User: The target is an archaeal helix-turn-helix type 11 domain-containing protein.

Target sequence: MKYLSGLEIKKRILKALKEEKEISLRRLETKLNIGYNSIKRHCQELEFFRIVNIIKHNKNARNGRPYTSIELTNYGKDLAKNS

Starting nanobody, numbered sequentially: QVQLQESGGGLVQAGGSLRLSCAASGNTFLINVIGWYRQAPGKEREFVAAIRRDGITLYADSVKGRFTISRDNAKNTVYLQMNSLKPEDTAVYYCASGFPLYWGQGTQVTVSS

Predicted complex (target, then binder):
Amino acid sequence: MKYLSGLEIKKRILKALKEEKEISLRRLETKLNIGYNSIKRHCQELEFFRIVNIIKHNKNARNGRPYTSIELTNYGKDLAKNS
Amino acid sequence: QVQLQESGGGLVQAGGSLRLSCAASGNTFLINVIGWYRQAPGKEREFVAAIRRDGITLYADSVKGRFTISRDNAKNTVYLQMNSLKPEDTAVYYCASGFPLYWGQGTQVTVSS
Repeated sequence: MKYLSGLEIKKRILKALKEEKEISLRRLETKLNIGYNSIKRHCQELEFFRIVNIIKHNKNARNGRPYTSIELTNYGKDLAKNS
Repeated sequence: QVQLQESGGGLVQAGGSLRLSCAASGNTFLINVIGWYRQAPGKEREFVAAIRRDGITLYADSVKGRFTISRDNAKNTVYLQMNSLKPEDTAVYYCASGFPLYWGQGTQVTVSS
């Protein structure tokens, strides 16, 4: 079984945000093949370090249910550009 | 650039306390948020706690109620007060900043049963 470190998971989340301006946690789960609660925990850490904003949406256009997504902050964009 | 230096580790009996310090210097933007991580032998480095310059904190569930993170902005020093220590808290403790791109050298904490 391959085990990804928490730092590697965060790097992959940020790589996904370079490709997509805003991405849902469900899409991150699928894209990275990492459990939802793990994705959520890492995103909360990234938000605390001011790298991402966590955005809660009232309705998904597809199914009408609430969902959560993330996007890079301006600080996160600058940090990603230089890394 | 950022430099981070941990101190305060050592050997302590279960139930005891230790206070770790992290002296930070360099780019003030990058040291605005400083966190503590730990790595036990054979395990991945894991998040412990973090603090922003404005004093807001975040804790891992495993340490809530036992550990307290604080900072002295005038000294650019972050502290981790560790109470009610358990053998499973045994690890090398690192302070980190900048997503975390910058790491200290680490300080060993050993909790004996």

Expert: Nothing here is measured: the structures are predicted, and each outcome is called from a computed interface score.

User: What does I51T/G98F do to the nanobody?

Expert: It is inferior by the score. Originally, binder I51 in CDR2 grazes target F48, and G98 in CDR3 grazes target Y75 and L79. The variant has no reliable pose, leaving the cause unclear.

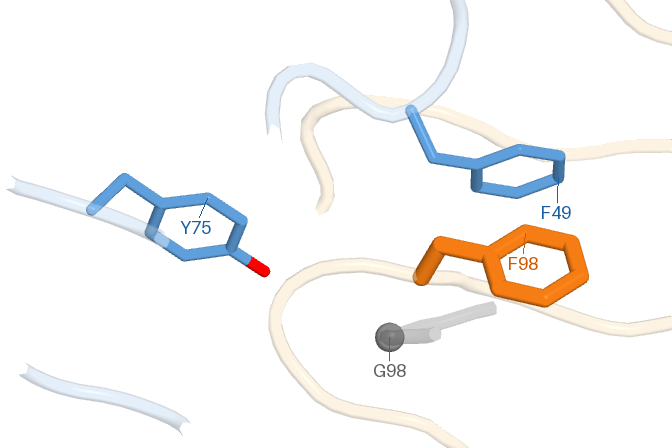
G98F overlaid on the earlier pose near target F49 and Y75, with old side chains gray, new ones orange and target residues blue. Only one of the repeated predictions is pictured each time, with dashes for its possible hydrogen bonds; the text goes by what most predictions agree on, which may be fewer bonds.

User: And I51L/F99G?

Expert: This design is inferior too, with no trustworthy pose. Binder F99 rests against target K10, K11, L14, L46, I51 and L79. Glycine probably leaves that largely hydrophobic patch uncovered, though I51L may contribute.

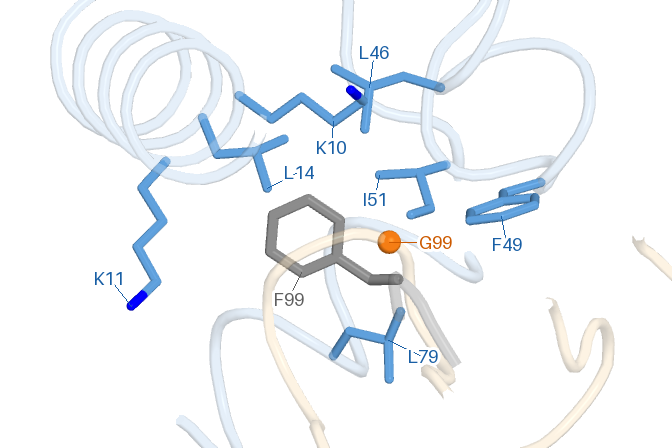
F99G beside target L14, L46, I51 and L79.

User: What about A50L alone?

Expert: By the score it is inferior. The parent's A50, in CDR2, sits against target F48 and F49. Leucine yields no dependable pose, suggesting too little room beside those rings.

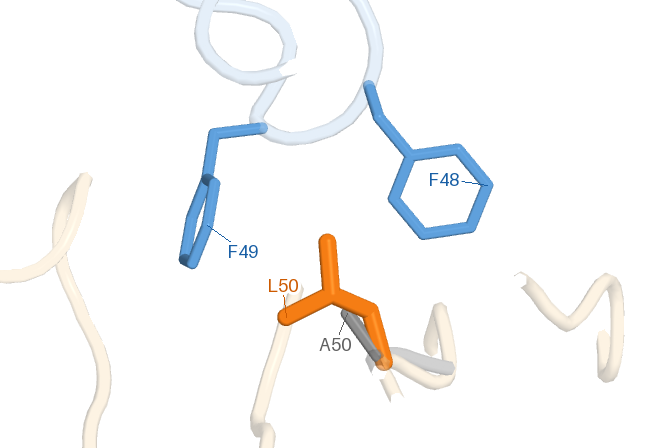
A50L beside target F48 and F49.

User: How does V33I/F99Y fare?

Expert: It is superior by the score and becomes the parent. In CDR1, the larger I33 keeps valine's contacts with target F48 and F49. The pose shifts: Y99 lies against target M1, F49 and L79, with a backbone hydrogen bond to M1, while the framework reaches target Y3 and L4. Neither edit can be credited alone.

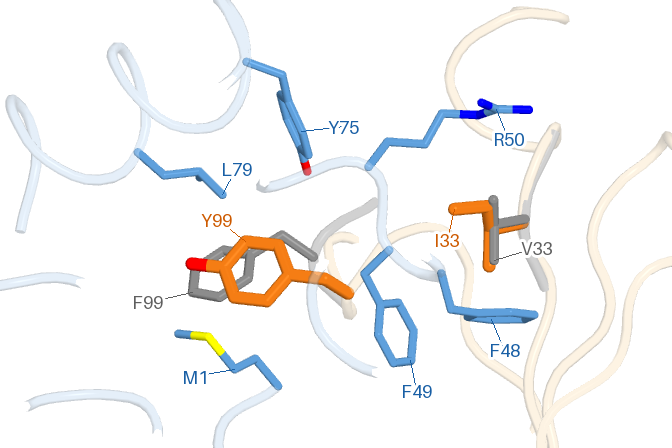
V33I/F99Y near target M1, F48, F49 and L79, with the old binder overlaid on the new pose.

User: Next, N32E/P100I?

Expert: Superior by the score, so both edits carry forward. Binder N32 only brushes target R50, whereas the longer, negative E32 forms a salt bridge with it. As the pose moves again, binder positions 100 and 37 trade target Y3 for L7. Charge pairing and hydrophobic contact may both help.

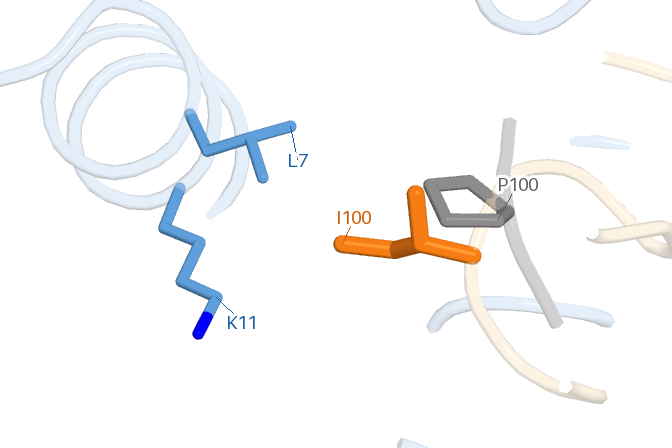
P100I near target L7 and K11, with the old binder overlaid on the new pose.

User: What happens with I33Y/I51L?

Expert: The design is far inferior by the score, and its placement is uncertain. The parent's I33 nestles against target F48, F49 and R50, where tyrosine may be too bulky, although I51L is not ruled out.

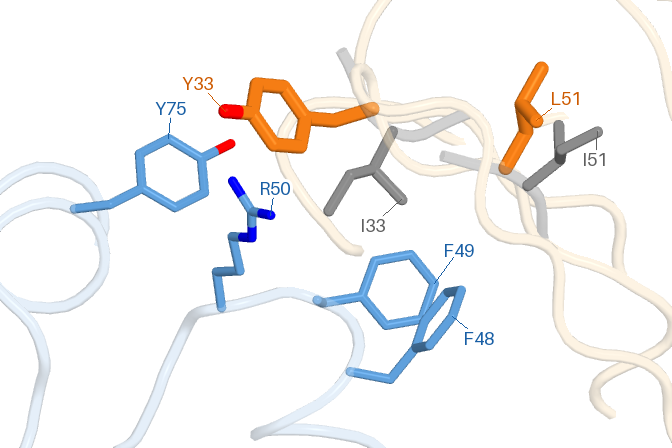
I33Y/I51L near target F48, F49 and R50.

User: And I33D?

Expert: Also far inferior. D33 gains a salt bridge to target R50 and still touches F49, but loses F48. Binder R52 also loses its hydrogen bond to the target F48 backbone. A new charge pair apparently cannot replace hydrophobic cover on these rings.

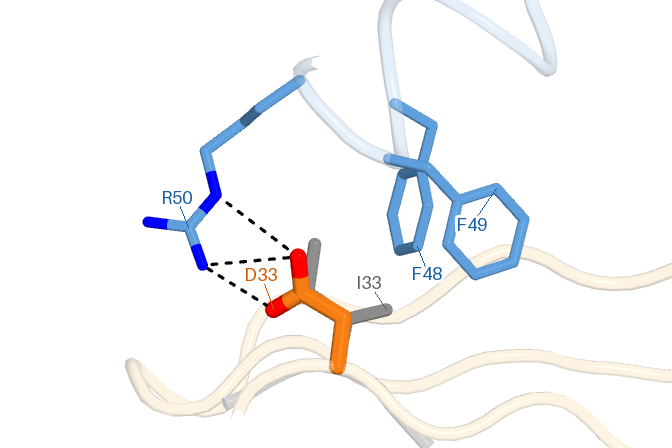
I33D beside target F48, F49 and R50.

User: What does R52S/Y99G do?

Expert: It is far inferior by the score. Serine gives up arginine's hydrogen bond to target F48 and its packing against F48 and R50. Glycine forfeits tyrosine's close fit against target L46, F49 and I51. Either loss could be responsible.

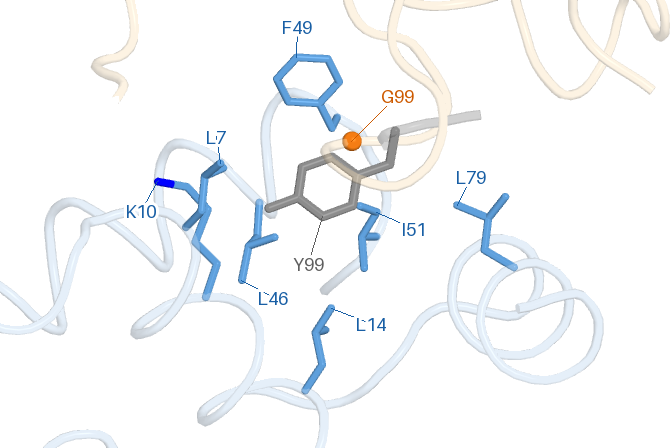
Y99G beside target L46, F49 and I51.

User: How about I51L/Y99G?

Expert: Again far inferior. Binder L51 skims target F48 just as isoleucine does, while G99 hardly reaches target F49. Binder R52 remains but loses its hydrogen bond. The missing ring is the likelier cause, though it is not isolated.

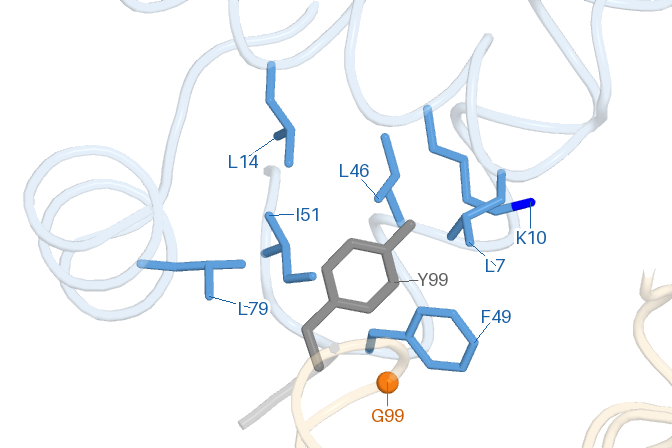
Y99G with target L46, F49, I51 and L79.

User: And R52Y/T57M?

Expert: By the score, this is far inferior. Binder Y52 hydrogen-bonds to the backbone of target F48 and F49, while M57 loses threonine's faint touch on F48. The pose shifts, breaking the salt bridge from binder E32 to target R50 and the contact from binder Y37 to target L7. Those losses may outweigh the extra hydrogen bond.

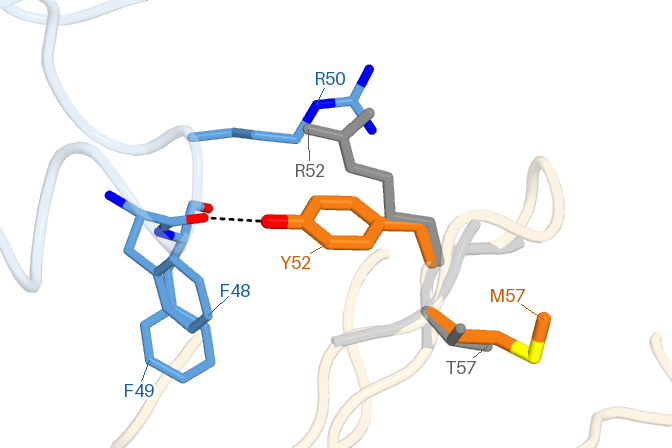
R52Y/T57M near target F48, F49 and R50, with the old binder overlaid on the new pose.

User: What comes of G98R?

Expert: A design that is superior by the score, and the new parent. Glycine scarcely meets target Y75 and L79, but arginine's long side chain lies against both. Its positive tip may also suit the nearby acidic D78 of the target.

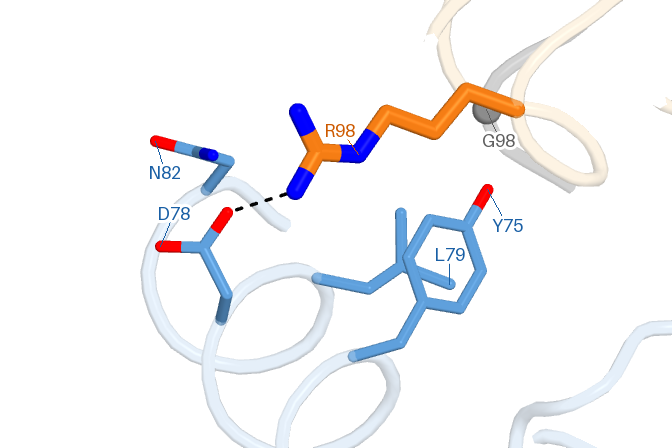
G98R beside target Y75, D78, L79 and N82.

User: And R98S/Y99E?

Expert: Far inferior, with no credible pose. Serine is probably too short to cover target Y75 and L79. Glutamate puts a charge where tyrosine meets target K10, F49, I51 and L79, a mostly nonpolar surface. Both edits could hurt.

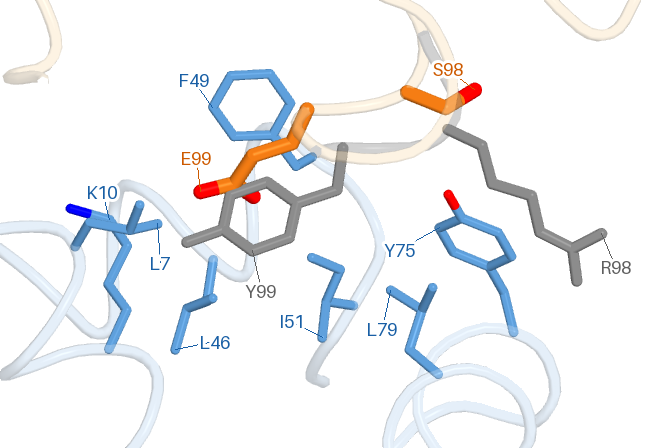
R98S/Y99E near target F49, I51, Y75 and L79.

User: How does I56V/I100S compare?

Expert: It is inferior by the score. Binder V56 sits closer against target F48 than isoleucine does, but S100 loses a light contact with target L7. Elsewhere, binder E44 loses its hydrogen bond to target S5, and binder F47 leaves target F49. These scattered losses may be the cost.

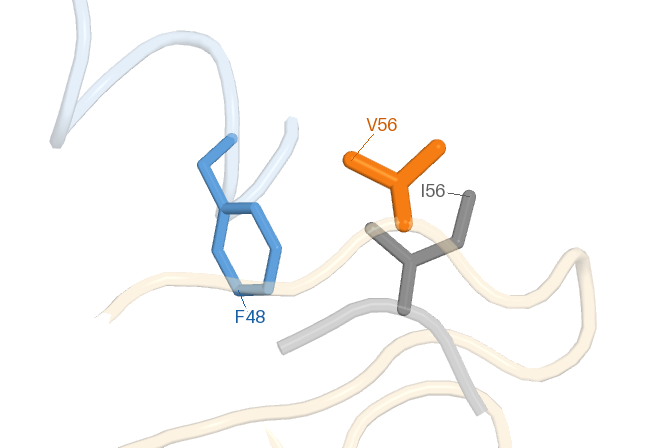
I56V beside target F48.

User: What about I56E/L101T?

Expert: It is superior by the score and takes over as parent. Binder position 56 still only grazes target F48, T101 touches target L79 less than leucine does, and binder F47 picks up target E45. Polar residues may suit these edge positions, but the contacts do not clearly explain the gain.

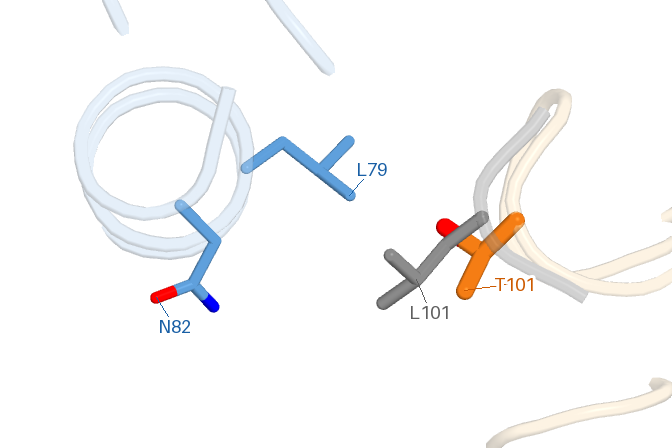
L101T beside target L79 and N82.

User: And going back with Y99F?

Expert: That is inferior by the score. Phenylalanine keeps target F49 and I51 and adds L7, K10, L46 and L79, while binder F47 loses target E45. Tyrosine's hydroxyl is favored for no evident reason, so a wider spread of contacts need not mean stronger predicted binding.

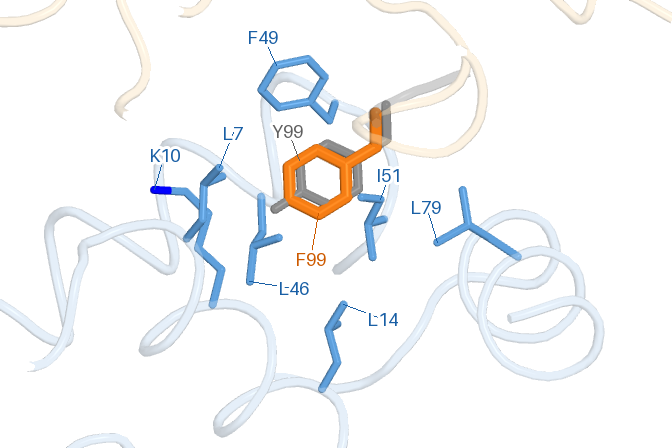
Y99F among target L7, K10, L46, F49, I51 and L79.

User: What does D54Y/T57Y change?

Expert: The score is about level, so the parent stays. Binder Y54 loses aspartate's slight contact with target R50, and Y57, like threonine, only skims target F48. Both CDR2 positions seem too peripheral for the rings to help.

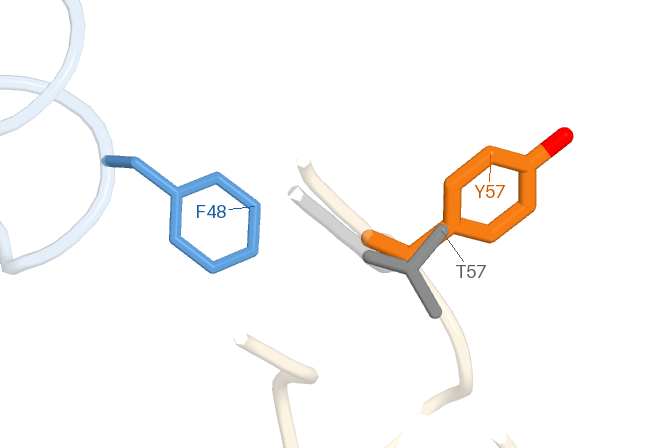
T57Y near target F48.

User: And R98L?

Expert: Far inferior by the score. In this parent, R98 lies against target Y75 and L79 and forms a salt bridge with D78. Leucine keeps only Y75, suggesting that both reach and positive charge matter here.

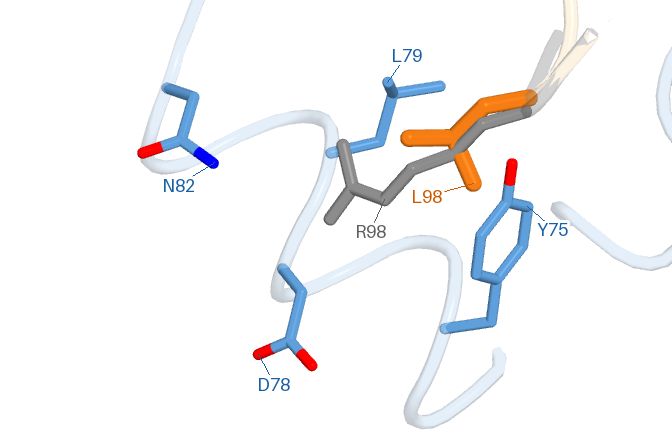
R98L beside target Y75, D78 and L79.

User: How does I51V do?

Expert: It is roughly even with the parent and is not kept. Valine, like isoleucine, hardly touches target F48, so one less carbon seems to matter little.

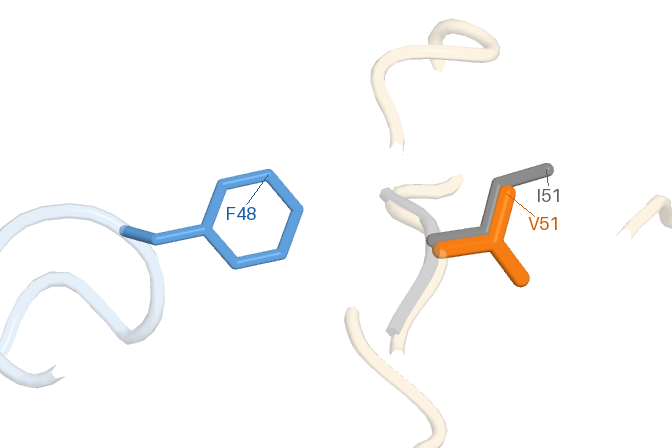
I51V near target F48.

User: What about T101E?

Expert: By the score it is far inferior. Binder E101 presses against target L79, which threonine only brushes, while binder R98 loses L79 and gains a backbone hydrogen bond with target Y75. The acid may disturb R98 or sit poorly against a nonpolar residue.

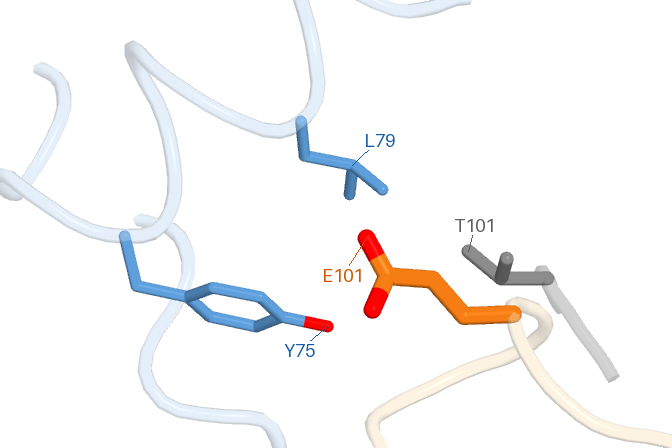
T101E near target Y75 and L79.

User: Which design is best overall?

Expert: The one carrying N32E/V33I/I56E/G98R/F99Y/P100I/L101T. It is far superior to the start by the score, and its predicted interface is confident.

Final sequence: QVQLQESGGGLVQAGGSLRLSCAASGNTFLIEIIGWYRQAPGKEREFVAAIRRDGETLYADSVKGRFTISRDNAKNTVYLQMNSLKPEDTAVYYCASRYITYWGQGTQVTVSS

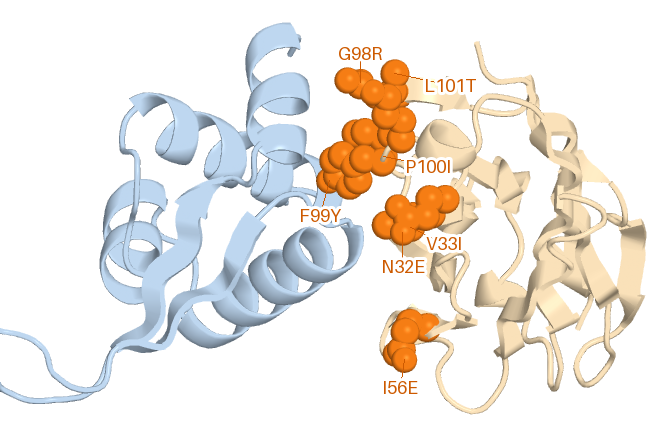
The final complex, with the target pale blue, the binder pale orange and side chains differing from the start as orange spheres.

User: What does this target want from a binder?

Expert: The predictions favor hydrophobic cover over target F48 and F49, supplied by binder I33, a small A50, F47 and L58, with tyrosine at 99 against target F49 and I51. Around that core, they favor binder E32 paired with target R50, and binder R52 hydrogen-bonded to the target F48 backbone, although neither is tested alone. Arginine at 98 suits target Y75, D78 and L79. Binder F29, Y37 and E44 complete the rim at target Y75, L7 and S5.

Binder positions 54 and 57 tolerate tyrosine together, and 51 tolerates valine. The predictions argue against leucine at 50 or 98, an acid at 33 or 101, and phenylalanine at 99. Paired edits also caution against a bulky ring at 33, replacing R52, and glycine or glutamate at 99.